Fitting a two-helix minibinder to anthranilate synthase component 2

The surface that the binder covered on this bacterial protein ran from a helix bearing aromatic and aliphatic side chains, across several loops, to a patch of strand. The binder, 65 residues long, lay against it with two helices.

Target sequence: MFVLIDNYDSFTYIVRHYFEENNVEVKVFRNDAISENEVINLKPQGIIVSPGPKTPDHAGISVNLIKLAYKKIPVLGICLGHQSIAQAYGASIVRAKKVMHGKISKIHHDKSLLFKNMPQNFKATRYHSLVVEEKTLPSKILINARSNDNVVMSISYPDAKAFGVQFHPESIETNYGNVLIKNFISICEKK

Starting binder sequence: GLDELSEAELRRIAKILERRLFFYAAILEDEGFDNYEARRVYRRLSALYFAVRRQIFERQRRRRQ

The predicted pose of the binder on its target:
């Protein structure tokens, strides 16, 4: 069973459907409807932190849950969830030079982890005004992908099994979103 | 109905709807909830978008069976 933390995102149910297509159970909770400890006590195979408005400081339990999940439960963070992972581990979240309102970018990646079996330069949808400030990323955090305009698009903390993507794998215009989701599920199953 | 459309047609419709949803989302983000017309359009587009995406998922599921 997986837990999806909904940061009041319009597309949370699309994310859930991607996971359910892989024959896994997903329980959805709003970011203010369950405590961090209650999520941990459910002993999920993995945790997904959804997109959402505003900043990680406004994402309910998201940042604290990521901290509590450290080395216990793998985490996938999408957009705001990606930013919440970065903030949980000490990076700053800043305004992007260019705000993205449903724009498509090509993604360069390291072919590892979430990106296993994914082509280089695949297209992905971006909808965000905030980005992780790269200079503030601790050395233990890996950058796994960048957009063609050189914005950090994916991070990981492998020891924690925490993985973030700034783009929207659930968008109809993101190629290979299903592959990325399968890769995360596979990581959750390989303990 | 949606069940009469091909998967390719459903995907084209979903792309159009998603782009329109992002357009209205940006308006609502900028102007807030006071723009009742944009909220109403957003809700209608959302309902149709999710119906289209569900149909695409159902066809993908059938192919795997």
């Amino acid at each position: 069973m997986f837990v999806l933390i909904d940061n009041y995102d319009s597309f949370t149910y699309i994310v859930r459907h991607y996971f359910e297509e892989n024959n896994v159970e997903v329980k959805v909770f709003r970011n203010d409807a369950i405590s961090e400890n209650e999520v941990i006590n459910l002993k999920p195979q993995g945790i997904i932190v959804s997109p959402g408005p505003k900043t990680p400081d406004h994402a309910g339990i998201s940042v604290n849950l990521i901290k509590l999940a450290y080395k216990k439960i793998p985490v996938l963070g999408i957009c705001l969830g990606h930013q919440s992972i970065a903030q949980a581990y000490g990076a700053s979240i800043v305004r992007a030079k260019k705000v993205m309102h449903g724009k498509i970018s090509k993604i360069h990646h390291d072919k590892s982890l979430l990106f296993k079996n994914m082509p280089q330069n695949f297209k992905a949808t971006r909808y965000h005004s905030l980005v992780v400030e790269e200079k503030t990323l601790p050395s233990k955090i890996l950058i796994n992908a960048r957009s063609n305009d050189n914005v950090v698009m994916s991070i990981s903390y492998p020891d924690a099994k925490a993985f973030g993507v700034q783009f929207h794998p659930e968008s109809i215009e993101t190629n290979y979103g299903n592959v990325l989701i399968k890769n995360f599920i596979s990581i959750c199953e390989k303990k | 109905g949606l069940d009469e459309l091909s998967e390719a047609e459903l995907r084209r419709i979903a792309k159009i709807l998603e782009r329109r949803l992002f357009f209205y989302a940006a308006i609502l983000e900028d102007e807030g909830f006071d723009n009742y017309e944009a909220r109403r359009v957003y809700r209608r587009l959302s309902a149709l978008y999710f119906a289209v995406r569900r149909q695409i998922f159902e066809r993908q599921r059938r192919r795997r069976q």

All structures and outcomes here were computed, with the effect of each swap inferred from a predicted interface rather than measured.

At the start, the binder's first helix met the target's F11, its strand residues H101, G102, T125 and Y127, and its S171–E173 loop. The second followed the target helix carrying I14, H17, Y18 and E21. The starting design served as the current lead until another outperformed it.

The first design combined E18R, Y42L and F57H, and the short version was that binding was likely far worse. Binder E18 had hydrogen-bonded to target S171 and the backbone of I172. On the second helix, Y42 had bonded to target S10, and F57 had rested on target I14, H17 and Y18. Arginine cannot accept hydrogen bonds as a carboxylate does, and leucine has no hydroxyl, but without a reliable modelled complex the causes remained uncertain.

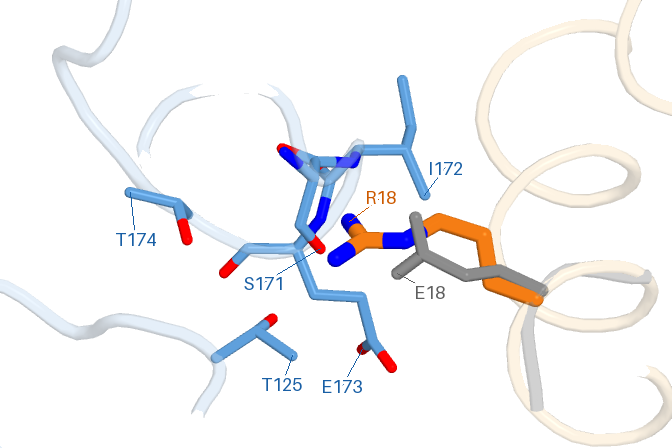
E18R laid onto the earlier pose near target S171, I172 and E173, with the old side chain gray, the new one orange and target residues blue. In every panel, a dashed line is a polar contact in that particular model; the text follows the consensus of the predictions, so the two can differ.

For the K15R, E18K and I56R variant, predicted affinity declined sharply, and its placement was uncertain. Binder K15 had lain against target I172 and E173, while I56 had only grazed I172. A lysine at 18 might seem a good answer to the negative charge of target E173, but it sacrificed the carboxylate that had bonded to the loop.

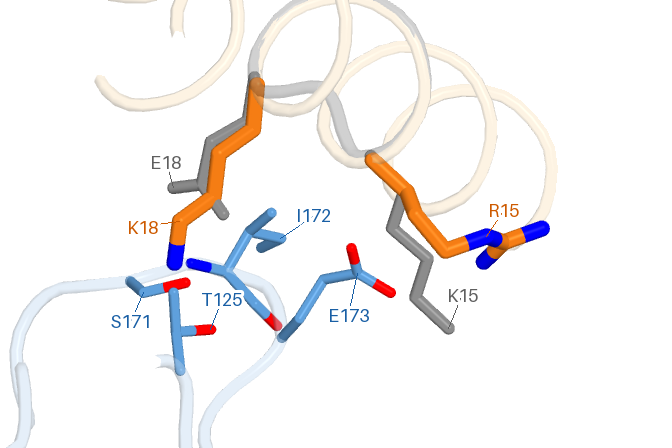
E18K and K15R laid onto the earlier pose near target S171, I172 and E173.

After A14G, Y42Q and F57Y, predicted binding was worse than that of the current lead. Binder G14, lacking alanine's methyl group, nearly lost touch with target I172, although Q42 preserved the bond to S10. Binder Y57 kept target H17 but exchanged I14 and Y18 for E21. Reduced nonpolar packing on both helices may have outweighed new contacts between binder E29 and target P53 and K54.

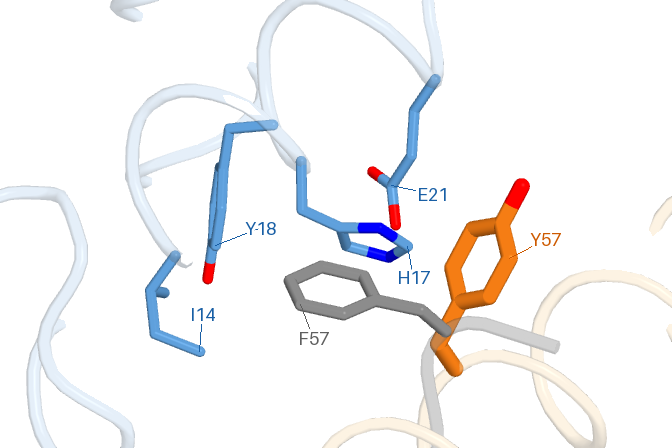
F57Y with target I14, H17, Y18 and E21.

The form carrying Y49W, R53V and F57V was predicted to perform far worse than the current lead and yielded no trustworthy pose. Binder Y49 had covered target F11. Binder R53 had stretched across target I14 and I172, hydrogen-bonding to Y18 and the backbone of E170. Valine could supply neither that reach nor those bonds, and at 57 it offered much less surface than a ring.

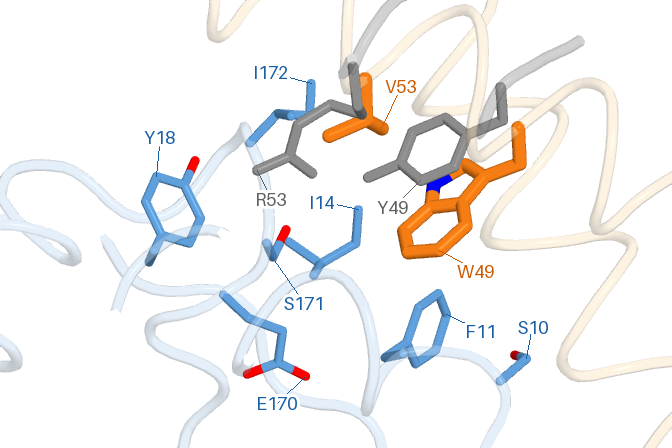
R53V and Y49W with target F11, I14, Y18, E170 and I172.

When E18K, F22H and F57M were introduced, modelled binding was greatly weakened, leaving no dependable arrangement to inspect. Binder F22 had nestled among target F11, G102, T125 and Y127, a site that probably suited its nonpolar ring better than a polar histidine. The loss of the E18 carboxylate and the F57 ring could also have contributed.

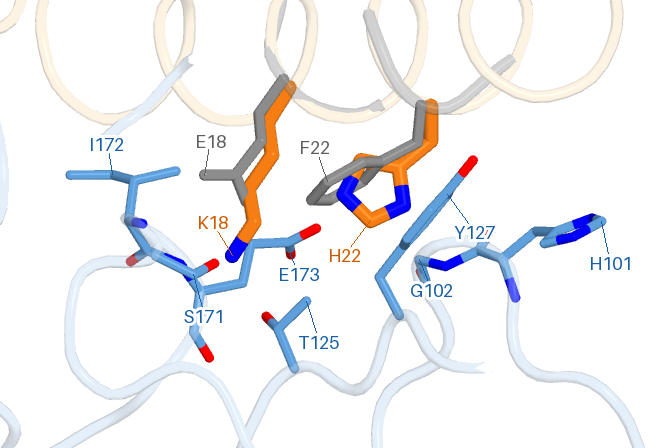
E18K and F22H laid onto the earlier pose near target G102, T125, Y127 and the S171–E173 loop.

With F22T and F50V, the binder was expected to hold the target far less firmly. Binder T22 touched target H101, G102 and Y127 but no longer reached F11 or T125. V50 merely brushed target I14, on which F50 had packed, and the salt bridge from binder R19 to target E173 disappeared. Short, branched side chains apparently could not fill the space of the two rings.

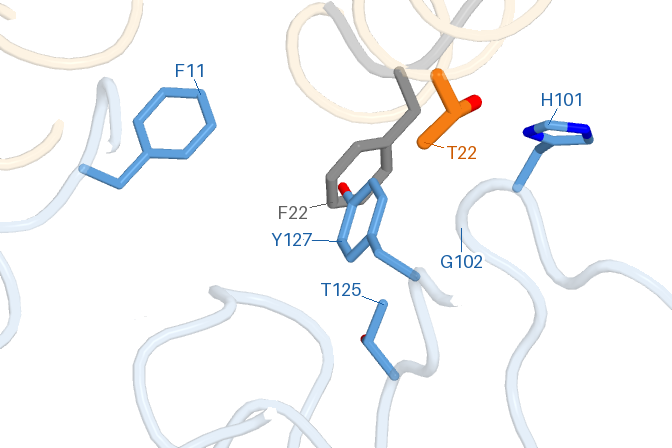
F22T with target F11, H101, G102, T125 and Y127.

For E18T, A25Y and Y49F, the verdict was likely far worse binding, with no credible docked position. Threonine at binder 18 was probably too short to reproduce the bonds to the target loop. Tyrosine added considerable bulk where A25 had skimmed target Y127, while F49 retained the kind of ring that had met target F11. Their separate effects were unknown.

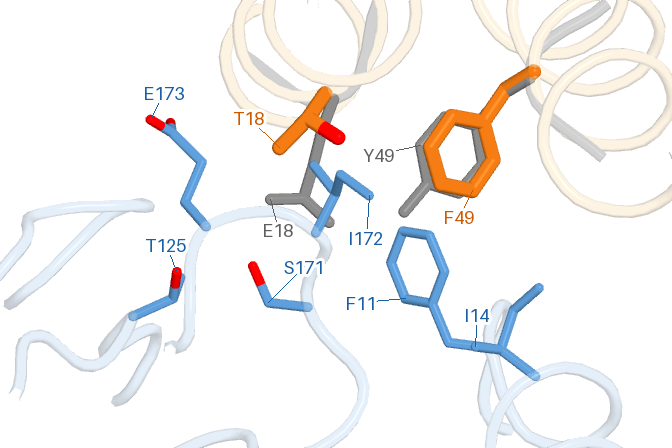
E18T and Y49F laid onto the earlier pose near target F11, S171 and I172.

For the F33Y and R54M variant, predicted affinity improved. Binder position 33, in the loop between the helices, made no lasting target contact with either ring. On the second helix, R54 had also lacked a steady partner, whereas M54 packed on target H17. A flexible, nonpolar methionine against the histidine ring was a plausible source of the gain, though the swaps were not tested apart. Both were carried forward in the new lead.

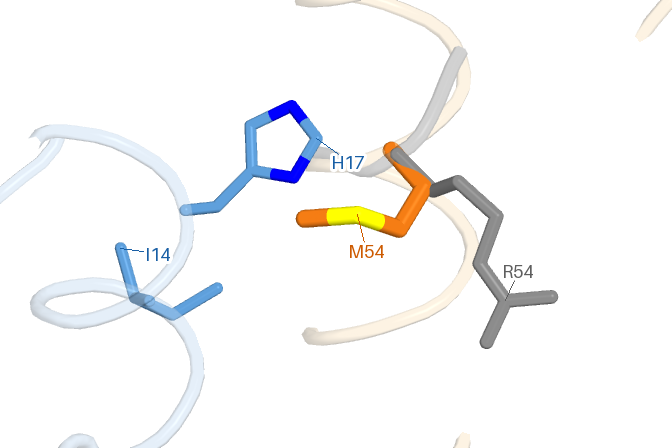
R54M with target I14 and H17.

Predicted binding after A14Y, E29I and Y33W was far worse than that of the current lead, and the binder could not be placed with confidence. Binder A14 had fitted against target I172, where tyrosine may have been too large. E29 had only lightly touched target H101 and Y127 in this lead, and Y33 had no steady partner, so the old contacts said little about those two swaps.

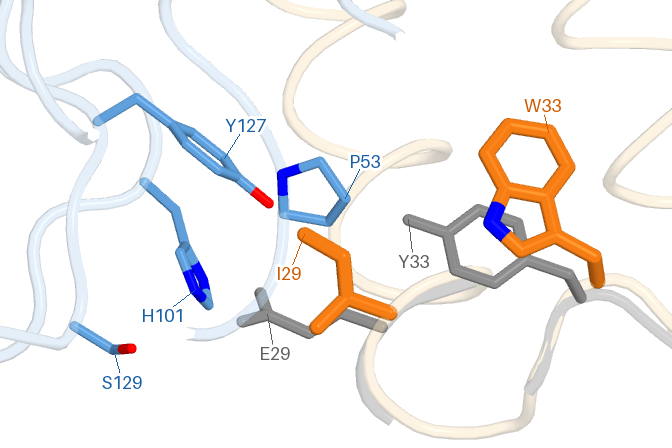
E29I and Y33W with target P53, H101, Y127 and S129.

Against the target, the A14Q and S46G form performed far worse in prediction than the current lead, again without a convincing pose. Glutamine put a longer, polar side chain where the binder faced the nonpolar target I172. Binder S46 had made only glancing contact with target S10, but glycine there could have destabilized the second helix.

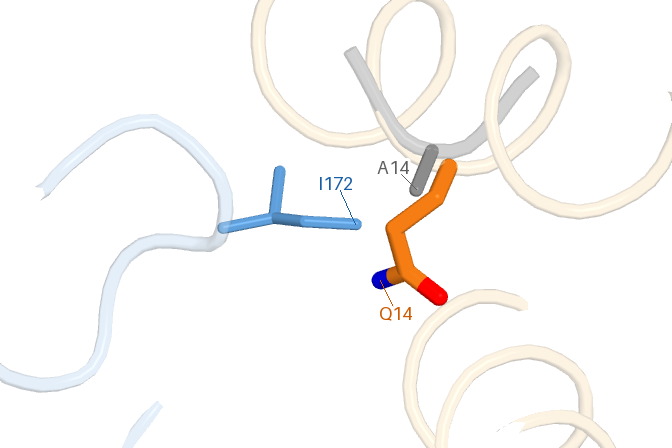
A14Q with target I172.

When E18H, F22N and Y33I entered the current lead, computed binding weakened greatly. Binder H18 still touched target I172 and gained a hydrogen bond to E173, but lost the bonds to S171 and the I172 backbone. N22 bonded to target Y127 while abandoning F11, G102 and T125, and I33 stayed clear of the target. The new hydrogen bonds seemed poor compensation for the old ones and the buried ring.

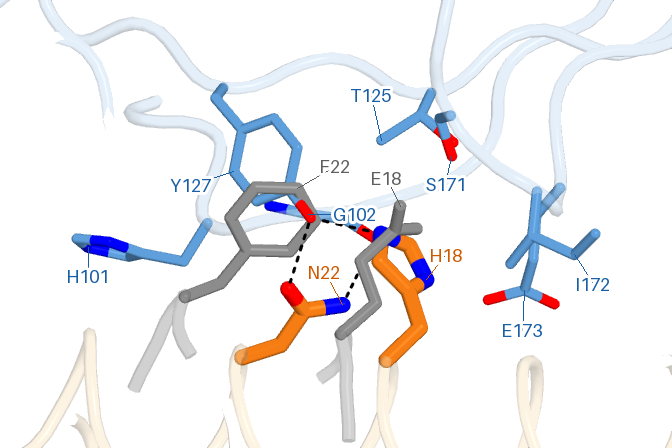
E18H and F22N with target G102, T125, Y127 and the S171–E173 loop.

With K15G, F57D and R61F, the binder's predicted grip was far weaker. Binder G15 all but withdrew from target I172 and E173. D57 bonded to target H17 but gave up I14 and Y18 and brought a negative charge near E21. F61 lost arginine's hydrogen bond to target H17 and salt bridge to E21, and binder R64 lost its bridge too. This end of the helix had presumably become a poor match for the acidic target residue.

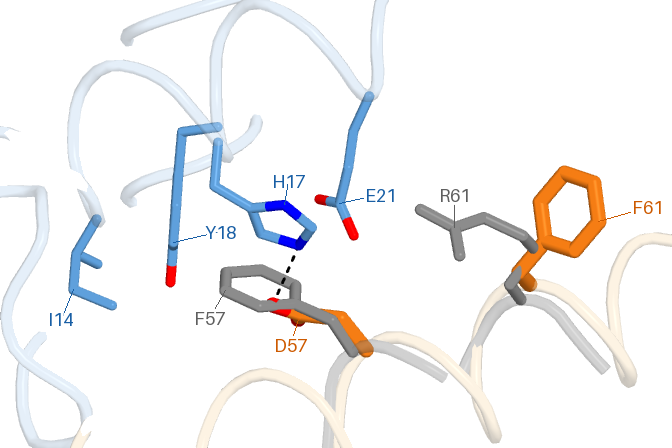
F57D and R61F with target I14, H17, Y18 and E21.

In short, K15I, Y42I and F50Y likely gave better binding. Binder I15 packed on target I172 and E173 as lysine had, and Y50 kept an aromatic ring on target Y13 and I14. I42 gave up the hydrogen bond to target S10, which therefore appeared dispensable. Elsewhere, binder E18, E29 and Y33 gained contacts with target F11, S129 and P53, respectively. A closer overall fit may have helped, but no single swap could be credited. All three passed into the new lead.

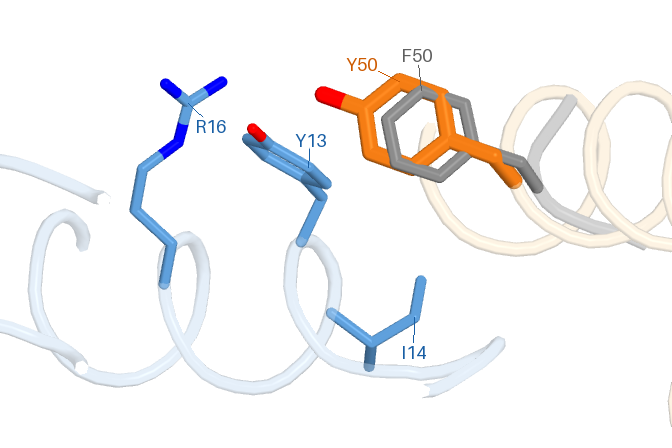
F50Y with target Y13, I14 and R16.

For the E18R, R53K and F57M variant, expected affinity fell steeply, and no reliable complex emerged. Lysine preserved the charge at binder 53 but lacked the broad guanidinium group suited to bridging target Y18 and E170. The design also removed the E18 carboxylate from the target loop and the F57 ring from target H17 and Y18, so several losses may have compounded.

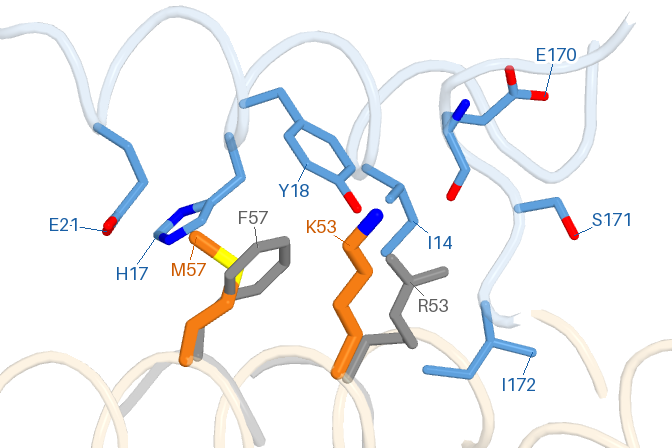
R53K and F57M laid onto the earlier pose near target I14, H17, Y18 and E170.

After E9Q, I15K and A25L, predicted binding was on a par with that of the current lead, which was retained. Binder position 9 remained out of contact, K15 met the same target residues as I15, and L25 packed on target Y127 and added a backbone hydrogen bond to it. Binder E29 and Y49 gained hydrogen bonds, while S46 lost its bond to target S10. The result suggested that isoleucine at 15 was not essential.

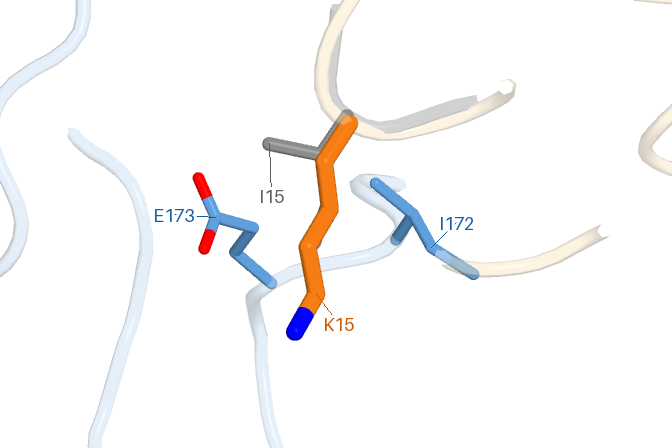
I15K with target I172 and E173.

The best design overall thus carried K15I, F33Y, Y42I, F50Y and R54M. It had a confidently modelled interface and was predicted to bind better than the start.

Final binder sequence: GLDELSEAELRRIAIILERRLFFYAAILEDEGYDNYEARRVIRRLSALYYAVRMQIFERQRRRRQ

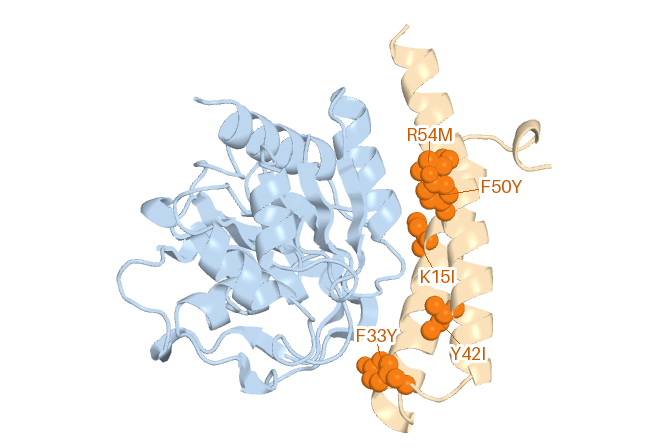
The final complex, with the target pale blue, the binder pale orange and the side chains that differ from the start shown as orange spheres.

Because swaps always came in groups, the preferences of this target were inferences from recurring patterns. On the binder's first helix, the predictions favored a small alanine at 14 against target I172, glutamate at 18 to bond with target S171 and the I172 backbone, and phenylalanine at 22 among target F11, G102, T125 and Y127. Position 15 tolerated lysine or isoleucine, and R19 paired with target E173.

On the second helix, they favored aromatic rings at 49, 50 and 57 over target F11, Y13, I14, H17 and Y18, methionine at 54 against target H17, arginine at 53 to reach target Y18 and E170, and arginines at 61 and 64 beside target E21. They argued against replacing binder E18, even with a positive charge, against shrinking the interface rings or making them more polar, against glycine or bulk at 14, and against an acid near target E21. Both predicted gains came from keeping this core and adjusting its edges.